# Tuning a minibinder against a Bacillota ferredoxin

The target is a ferredoxin family protein from a Bacillota bacterium, or possibly one domain of it.

Target sequence: MGEKALKEDQKTFVGFRSEVPRGGSWTIYPGLCKGCGFCIEVCPVKVIDWSDRLGVYGTPSVEVEAEGCILCHQCERICPDAAIGVESRHREVAAKGQQEGAKDTGKNQP

Starting binder, a helical miniprotein of 84 residues: QNLEAFRRLGMSAEDARELGSDVWYAMEDGNLAGAVRLLEREARRNPALARALRAFRREVREEMSAMEFMDLMFRIFERHAAQQ

In silico complex, binder last:
Amino acid sequence: MGEKALKEDQKTFVGFRSEVPRGGSWTIYPGLCKGCGFCIEVCPVKVIDWSDRLGVYGTPSVEVEAEGCILCHQCERICPDAAIGVESRHREVAAKGQQEGAKDTGKNQP
Amino acid sequence: QNLEAFRRLGMSAEDARELGSDVWYAMEDGNLAGAVRLLEREARRNPALARALRAFRREVREEMSAMEFMDLMFRIFERHAAQQ
Repeated sequence: MGEKALKEDQKTFVGFRSEVPRGGSWTIYPGLCKGCGFCIEVCPVKVIDWSDRLGVYGTPSVEVEAEGCILCHQCERICPDAAIGVESRHREVAAKGQQEGAKDTGKNQP
Repeated sequence: QNLEAFRRLGMSAEDARELGSDVWYAMEDGNLAGAVRLLEREARRNPALARALRAFRREVREEMSAMEFMDLMFRIFERHAAQQ
């Protein structure tokens, strides 16, 4: 059950990757995670929760239910410790809504 | 697990995730009309989703943040999924 306290071989850059179906990954680095929970609060689909792995202070780190992760990067953006990495290796026209309104609004195009 | 609402309304896990992602990015860009069109497109092939969407559209506000939109959407869709 218990995630071990951080050791030499699990220092700040040891990541635990979860593959998101259809081309992405979500990675937590418990050696950077101070357990603030902000990522849980900002997840728009509520798939991040406390983990058995312990973070820097011995409090729980976080894990993802990858099946429901939408690769939105909000957790990565909010984390004050840069403990979460989100990769979107390829994106199947995630801009479908943008396509329909792209030229009309101009907002969908940087 | 908010995407569970979509699945209980009959979407596959893959379709639910993709729709959730597209809706999120549309709202993050401030494109509320685009987000609603995405939901309408899926609703054309999913009567249970169409019923939930009609209820949701009555409560959509023009100046919602992306988080507010997602919260409202999932709350209403979960309610309708429970009625199925």

The binding site consists largely of target loops, including Pro21 and Arg22, Pro44 to Lys46, and Cys69 to Cys72, along with helical residues such as Glu67, Gly68 and Gln74. All structures and binding outcomes here come from computation, not experiment.

Every mutation is in the binder. Each trial modifies the current lead, initially the starting design, and is compared with it.

## Trial 1

Q: Binder Asn2 makes a backbone-to-backbone hydrogen bond with target Val45 and rests against Val45 and Lys46, while binder Asp29 has no stable contact. Is Asn2Phe + Asp29Gln predicted to be beneficial, detrimental or neutral?

A: Strongly detrimental, so the lead stays. The variant cannot be placed reliably on the target. An aromatic ring may crowd the close backbone pairing, though Asp29Gln could also contribute.

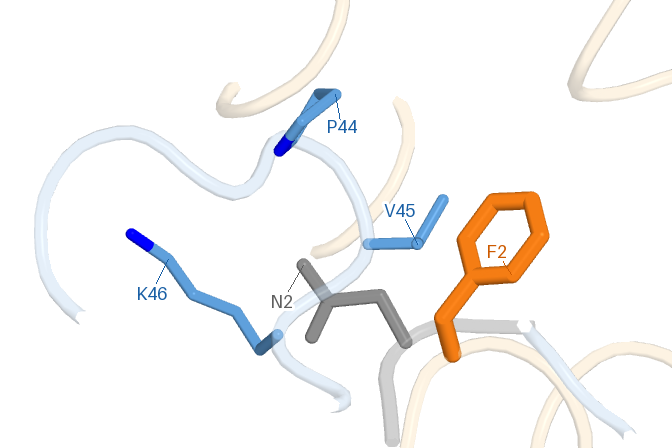
Asn2Phe is overlaid on the earlier pose near target Pro44, Val45 and Lys46, with the old side chain gray, the new one orange and target residues blue. The close-ups each come from a single predicted structure, whose polar contacts are dashed; the text counts only contacts that most of the models share.

## Trial 2

Q: Binder Met67 lies against target Pro44; binder Asp22 and Leu38 have no lasting contacts. Does Asp22Tyr + Leu38Thr + Met67Pro reduce the predicted hold on the target?

A: Yes, greatly, and the lead is kept. No trustworthy bound arrangement emerges. Proline could distort helix 5 while removing a hydrophobic contact, and threonine might weaken the fold.

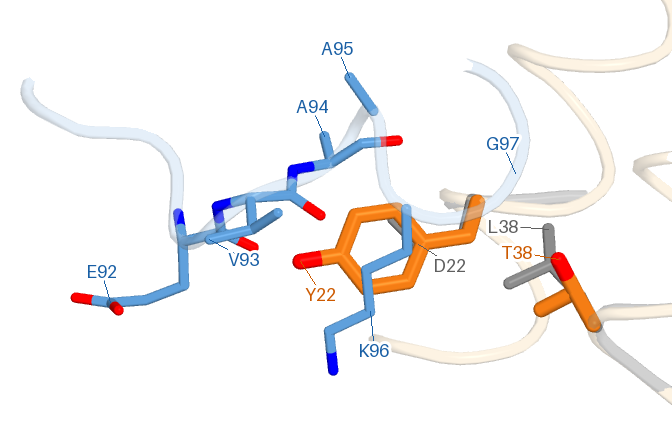
Asp22Tyr and Leu38Thr are overlaid on the earlier pose, with target Glu92 to Gly97.

## Trial 3

Q: Binder Asn2 pairs with target Val45, binder Glu18 forms a salt bridge with target Arg22, and binder Arg37 has no steady partner. How is Asn2Leu + Glu18Asp + Arg37Asn expected to bind compared with the current lead?

A: Much more weakly, so it is dropped. Its position on the target is uncertain. Leucine lacks asparagine's polar amide, and the shorter aspartate may struggle to reach Arg22; either could matter.

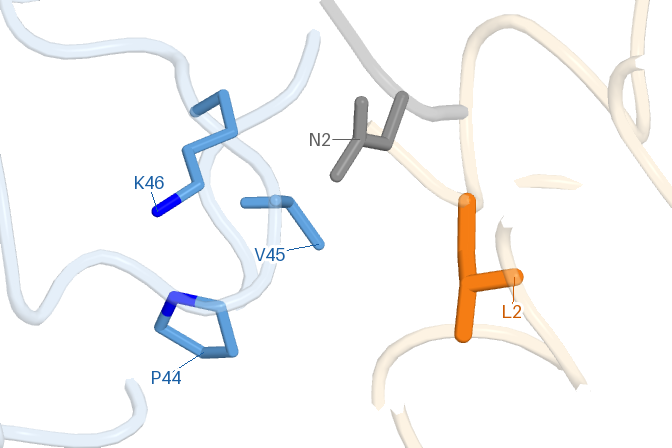
Asn2Leu is overlaid on the earlier pose beside target Pro44, Val45 and Lys46.

## Trial 4

Q: Binder Ser21 sits against target Ile70, and binder Glu63, in a loop, makes no regular contact. Which label fits the prediction for Ser21Ala + Glu63Asp: beneficial, detrimental or neutral?

A: Beneficial, and this becomes the current lead. Ala21 keeps the Ile70 contact, while Asp63 has none. Binder Arg17 shifts its packing from target Pro21 to Arg22, and binder Glu14 and Glu28 lose their bonds to target Arg22 and Gln74. The contacts do not explain the gain, although alanine may steady helix 2.

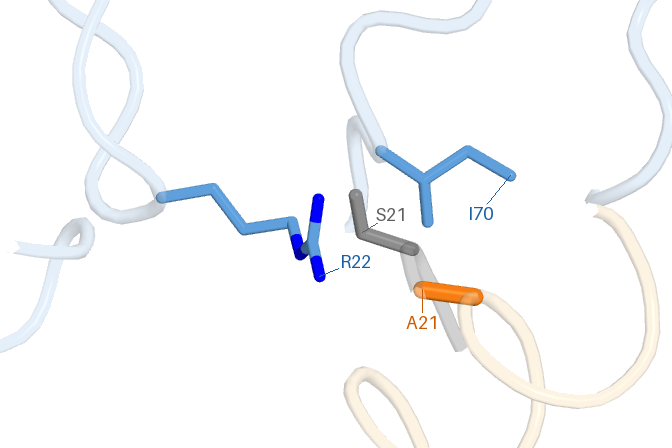
Ser21Ala is shown with target Arg22 and Ile70.

## Trial 5

Q: Binder Leu3 nestles against target Val45 and Gly68, while binder Gly20 has no stable contact. Does Leu3Val + Gly20Arg loosen the modelled hold?

A: Yes, and the lead stands. The binder shifts, leaving Val3 only grazing target Glu65, while Arg20 contacts target Val45 and hydrogen-bonds to its backbone. The new bond apparently cannot offset the displacement and the loss of leucine's packing.

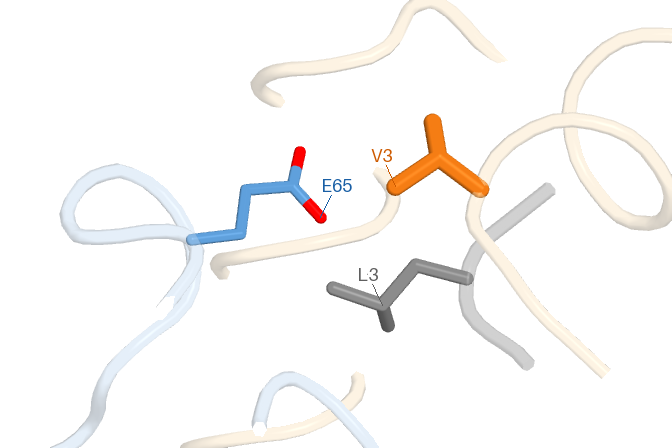
Leu3Val is shown near target Glu65, with the old binder overlaid on the new pose.

## Trial 6

Q: Binder Asp71, on helix 5, has no consistent partner on the target. How does the predicted binding of Asp71Arg compare with the current lead's?

A: It is tighter, and the mutation is carried forward. Arg71 hydrogen-bonds to the backbone of target Glu41, and binder Glu28 regains its bond to target Gln74. Arginine's reach and hydrogen-bond donors probably let it engage a carbonyl that aspartate cannot.

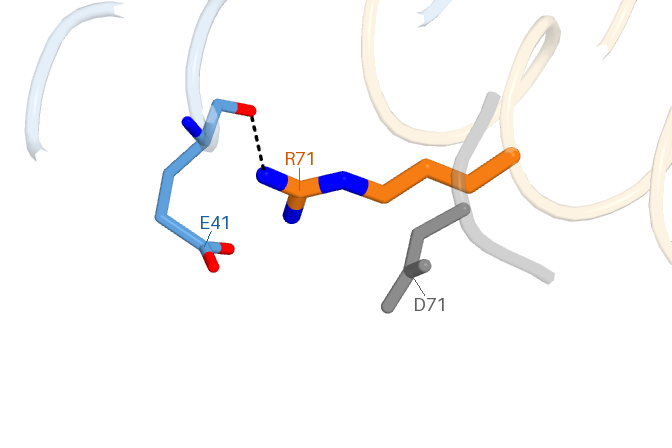
Asp71Arg is shown with target Glu41.

## Trial 7

Q: Binder Glu18, on helix 2, lies against target Arg22 and forms a salt bridge with it. Is the computed effect of Glu18Pro beneficial, detrimental or neutral?

A: Severely detrimental, so the lead is unchanged. No dependable complex is predicted. Proline removes both the negative charge and a backbone hydrogen-bond donor, so the lost salt bridge, a disturbed helix or both may be responsible.

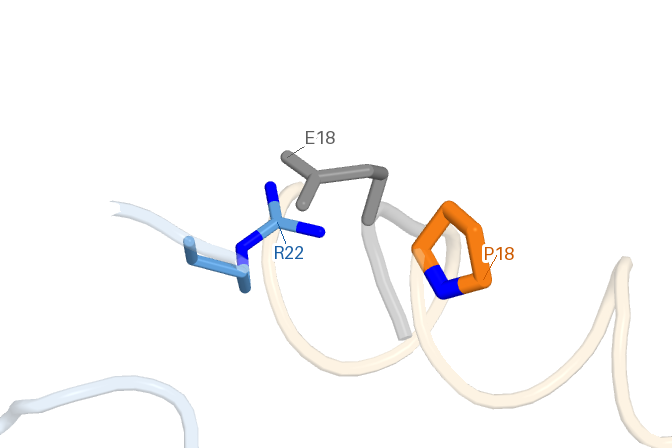
Glu18Pro is shown with target Arg22.

## Trial 8

Q: Binder Gln1 touches target Val47 and hydrogen-bonds to Glu65. Binder Asn2 pairs with target Val45, and binder Trp24 covers target Pro44, Ile70, Cys72 and Gln74. Is Gln1Gly + Asn2Tyr + Trp24Arg expected to reduce the hold?

A: Yes, sharply, and the variant is set aside. It finds no convincing placement. Arginine is probably a poor substitute for a broad ring on this largely nonpolar patch, but two other contact residues change with it.

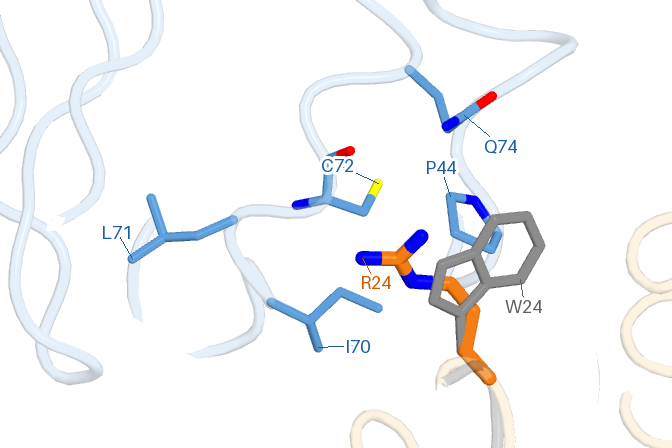
Trp24Arg is overlaid on the earlier pose among target Pro44, Ile70, Leu71, Cys72 and Gln74.

## Trial 9

Q: Binder Asn2 and Arg71 bond to the target backbone at Val45 and Glu41, respectively. Describe the predicted binding of Asn2Met + Arg71Asp relative to the current lead.

A: It is far weaker, and the lead remains. Met2 merely brushes target Lys46, and Asp71 forms a salt bridge with that lysine. Both backbone bonds vanish, as do the packing of binder Leu3 on target Val45 and the salt bridge from binder Arg17 to target Glu67. One new charge pair seems poor compensation.

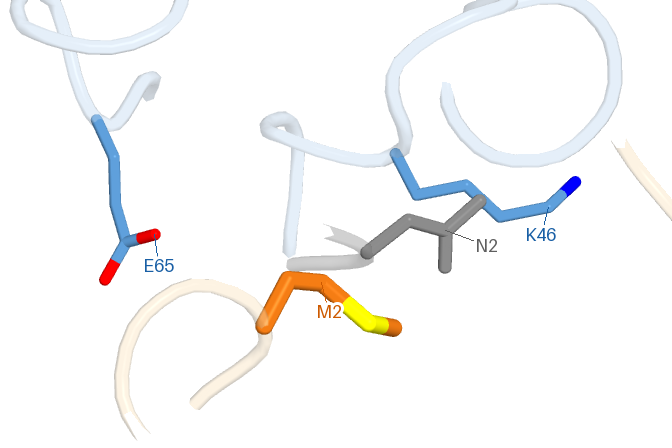
Asn2Met is shown near target Lys46 and Glu65, with the old binder overlaid on the new pose.

## Trial 10

Q: Binder Gln1 contacts target Val47 and hydrogen-bonds to Glu65; binder Glu78 has no lasting contact. Would the prediction label Gln1Asn + Glu78Arg beneficial, detrimental or neutral?

A: Beneficial, making this the current lead. Asn1 keeps the Glu65 bond and adds a backbone-to-backbone bond with target Lys46. Binder Asp22 gains a salt bridge to target Arg22, while binder Glu28 releases target Gln74. The shorter amide may fit better, but Arg78, despite having no steady contact, could help indirectly.

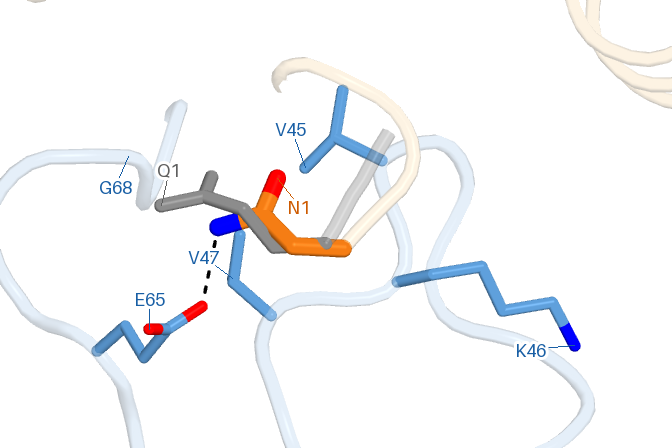
Gln1Asn is shown with target Val45, Lys46, Val47, Glu65 and Gly68.

## Trial 11

Q: Binder Leu3 contacts target Val45 and Gly68. Binder Tyr25 hydrogen-bonds to the backbone of target Ile70 and Leu71 and leans on Lys96. Does Leu3His + Tyr25His weaken the computed hold?

A: Yes, by a wide margin, so neither mutation is kept. His3 preserves leucine's contacts and adds a bond to the Gly68 backbone, but His25 only skims target Arg22, and binder Asn1 loses its bond to target Lys46. Histidine likely cannot reach where tyrosine's hydroxyl does, though His3 may share the blame.

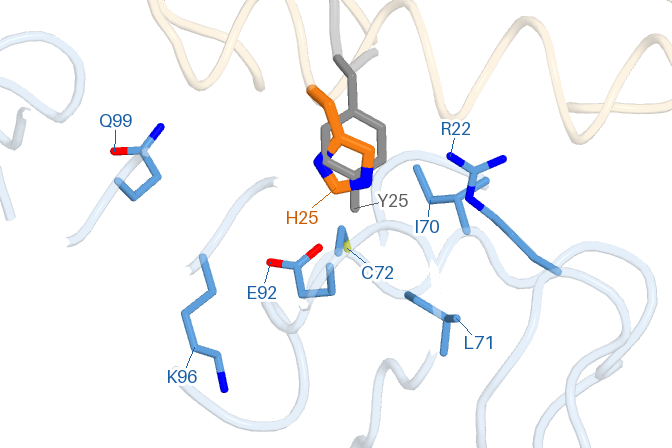
Tyr25His is shown with target residues including Arg22, Ile70, Leu71 and Lys96.

## Trial 12

Q: Binder Gly20 just grazes target Ile70, and binder Val36 and Ala55 have no regular contacts. How is Gly20Ala + Val36Ile + Ala55Ser predicted to bind relative to the current lead?

A: More tightly, and all three mutations are carried forward. Ala20 lightly touches target Val45 and Ile70, Ile36 and Ser55 stay off the interface, and binder Asn1 loses its bond to target Lys46. These contacts explain little; alanine may stiffen helix 2, or the other mutations may improve the fold.

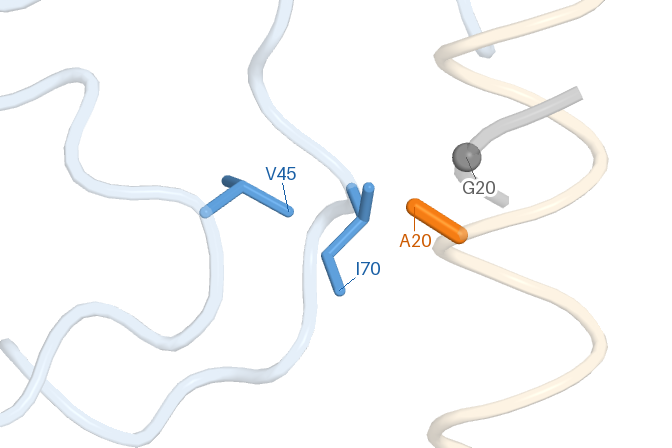
Gly20Ala is shown with target Val45 and Ile70.

## Trial 13

Q: Binder Ala21 rests against target Arg22 and Ile70. Is Ala21Glu expected to be beneficial, detrimental or neutral?

A: About neutral, so the lead keeps alanine. Glu21 still contacts Ile70, forms salt bridges with target Arg22 and Arg89, and hydrogen-bonds to target His90. However, binder Arg17 loses its bond to the backbone of target Glu67 and sits close to the like-charged Arg22. Those changes, and the cost of stripping water from glutamate, may cancel the gains.

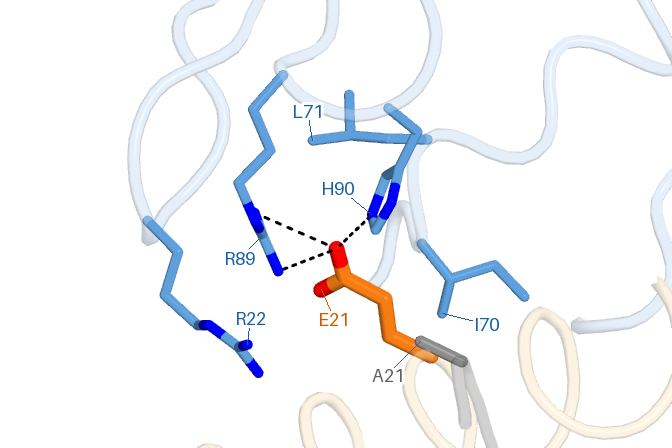
Ala21Glu is shown with target Arg22, Ile70, Leu71, Arg89 and His90.

## Trial 14

Q: Binder Ala20 makes slight contact with target Val45 and Ile70, while binder Leu38 has no target partner. Does Ala20Leu + Leu38Tyr reduce the predicted hold?

A: Yes, substantially, and the lead is retained. Leu20 presses against Val45, but binder Leu3 loses that contact. Binder Asn1 and Asp22 also lose their bonds to target Glu65 and Arg22. The larger Leu20 may displace its neighbors, or Tyr38, still off the interface, may strain the fold.

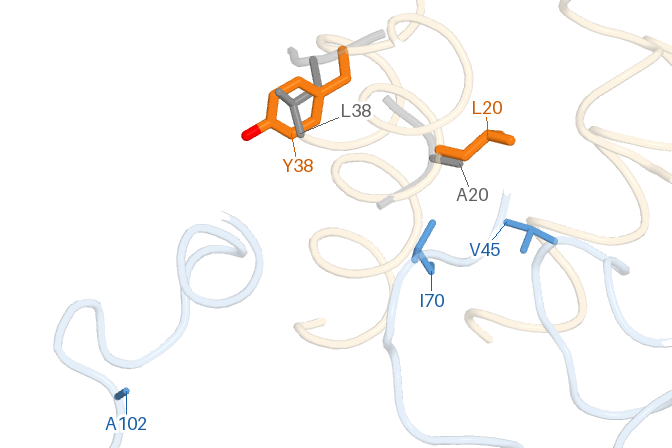
Ala20Leu and Leu38Tyr are shown with target Val45, Ile70 and Ala102.

## Trial 15

Q: Binder Arg17 bonds to both the backbone and side chain of target Glu67 and touches Gly68. Binder Asp22 pairs with target Arg22, and binder Phe74 lies on target Val45. How does Arg17Lys + Asp22Tyr + Phe74Leu compare with the current lead in modelled binding?

A: It is much weaker and is discarded. No reliable binding arrangement appears. Lysine lacks arginine's branched set of donors, tyrosine cannot form the salt bridge, and leucine offers less surface than phenylalanine. Any of these could contribute.

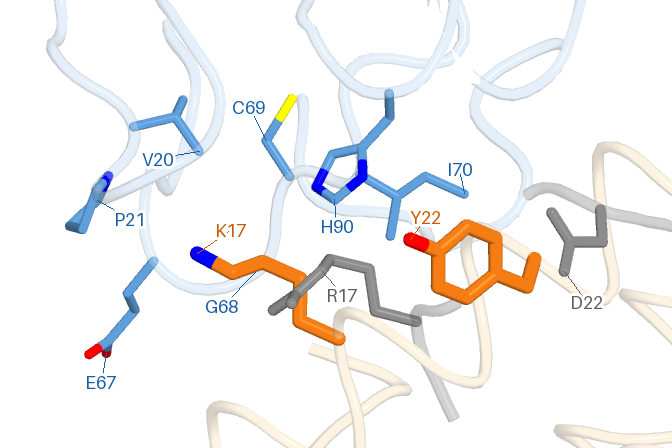
Arg17Lys and Asp22Tyr are overlaid on the earlier pose, with target residues including Pro21, Glu67, Gly68 and His90.

## Trial 16

Q: Binder Arg17 engages target Glu67 and Gly68, and binder Arg71 bonds to the backbone of target Glu41. Choose a predicted label for Arg17Glu + Arg71Gln: beneficial, detrimental or neutral.

A: Detrimental, so both arginines stay. Glu17 still touches Gly68 but trades Glu67 for a salt bridge with target Arg22, which binder Glu18 gives up. Gln71 has no stable contact. The variant seems merely to replace one Arg22 partner with another while surrendering two anchors.

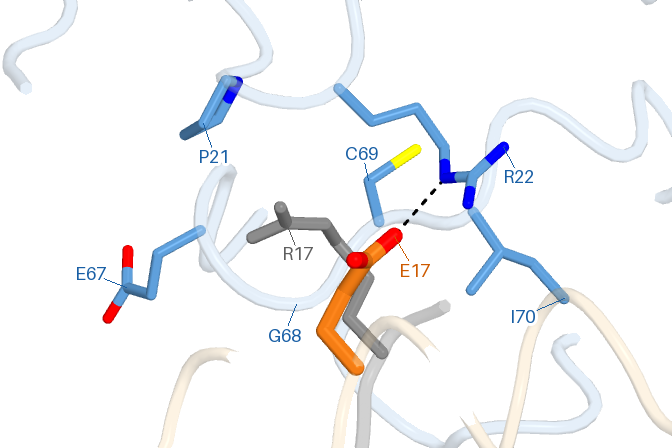
Arg17Glu is shown with target Pro21, Arg22 and Glu67 to Ile70.

## Trial 17

Q: Binder Asn2 bonds to the backbone of target Pro44 and Val45, binder Ala20 grazes target Val45 and Ile70, and binder Arg71 bonds to target Glu41. Does Asn2Asp + Ala20Val + Arg71Asn lessen the expected hold?

A: Yes, markedly, and the lead stays. Asp2 keeps the Val45 pairing and the packing on target Val45 and Lys46, but loses the Pro44 bond, probably because its carboxylate cannot donate a hydrogen bond. Val20 only brushes Val45, and Asn71 skims Lys46 without bonding to Glu41. The two lost bonds are plausible causes.

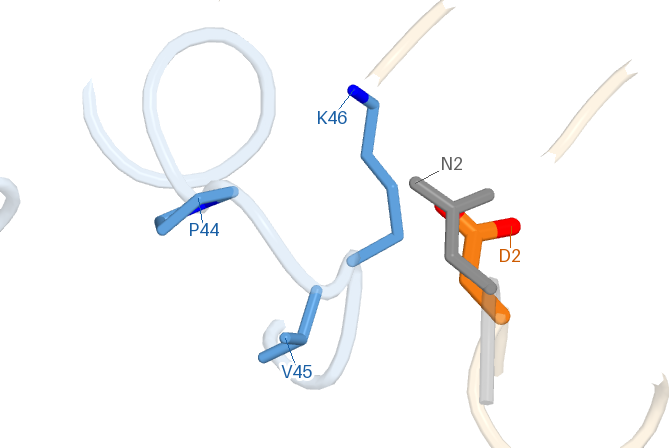
Asn2Asp is shown with target Pro44, Val45 and Lys46.

## The resulting design

The best design is the lead from trial 12, which carries Gln1Asn + Gly20Ala + Ser21Ala + Val36Ile + Ala55Ser + Glu63Asp + Asp71Arg + Glu78Arg. It is predicted to bind far better than the starting design, and its interface is modelled with confidence.

Final sequence: NNLEAFRRLGMSAEDARELAADVWYAMEDGNLAGAIRLLEREARRNPALARALRSFRREVREDMSAMEFMRLMFRIFRRHAAQQ

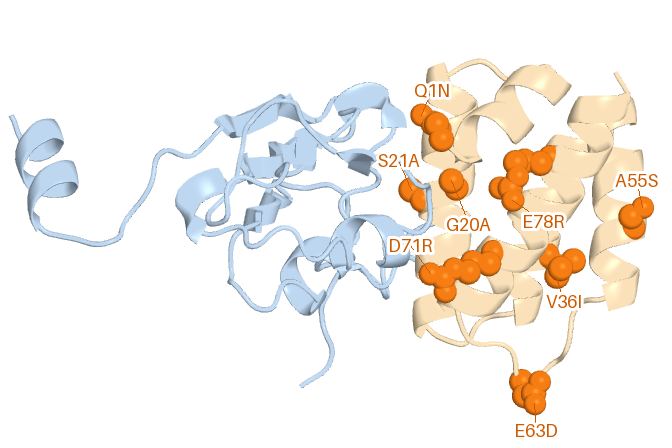
The whole final complex shows the target in pale blue, the binder in pale orange and the side chains that differ from the start as orange spheres.

## What the target wants from a binder

The predictions favor nonpolar packing surrounded by hydrogen bonds to the target's backbone. Binder Trp24 supplies a broad ring over target Pro44, Ile70, Cys72 and Gln74. Binder Met67 and Met70 also cover Pro44, while Leu3 and Phe74 meet target Val45.

The favored polar anchors are binder Asn1 at target Glu65, Asn2 at the Pro44 and Val45 backbone, Arg17 at Glu67, Tyr25 at the Leu71 backbone and Arg71 at the Glu41 backbone. Arg71 is the only gain shown by a lone mutation; most other preferences are inferred from combinations. Acidic binder residues suit the basic side chains, with Glu18 and Asp22 facing target Arg22 and Asp29 facing Lys96.

The predictions also favor a small alanine at binder position 20, whereas position 21 accepts alanine or glutamate. They argue against proline in the contacting helices, bulky replacements for Asn2, shorter side chains at positions 25 and 71, and trading backbone bonds for extra salt bridges.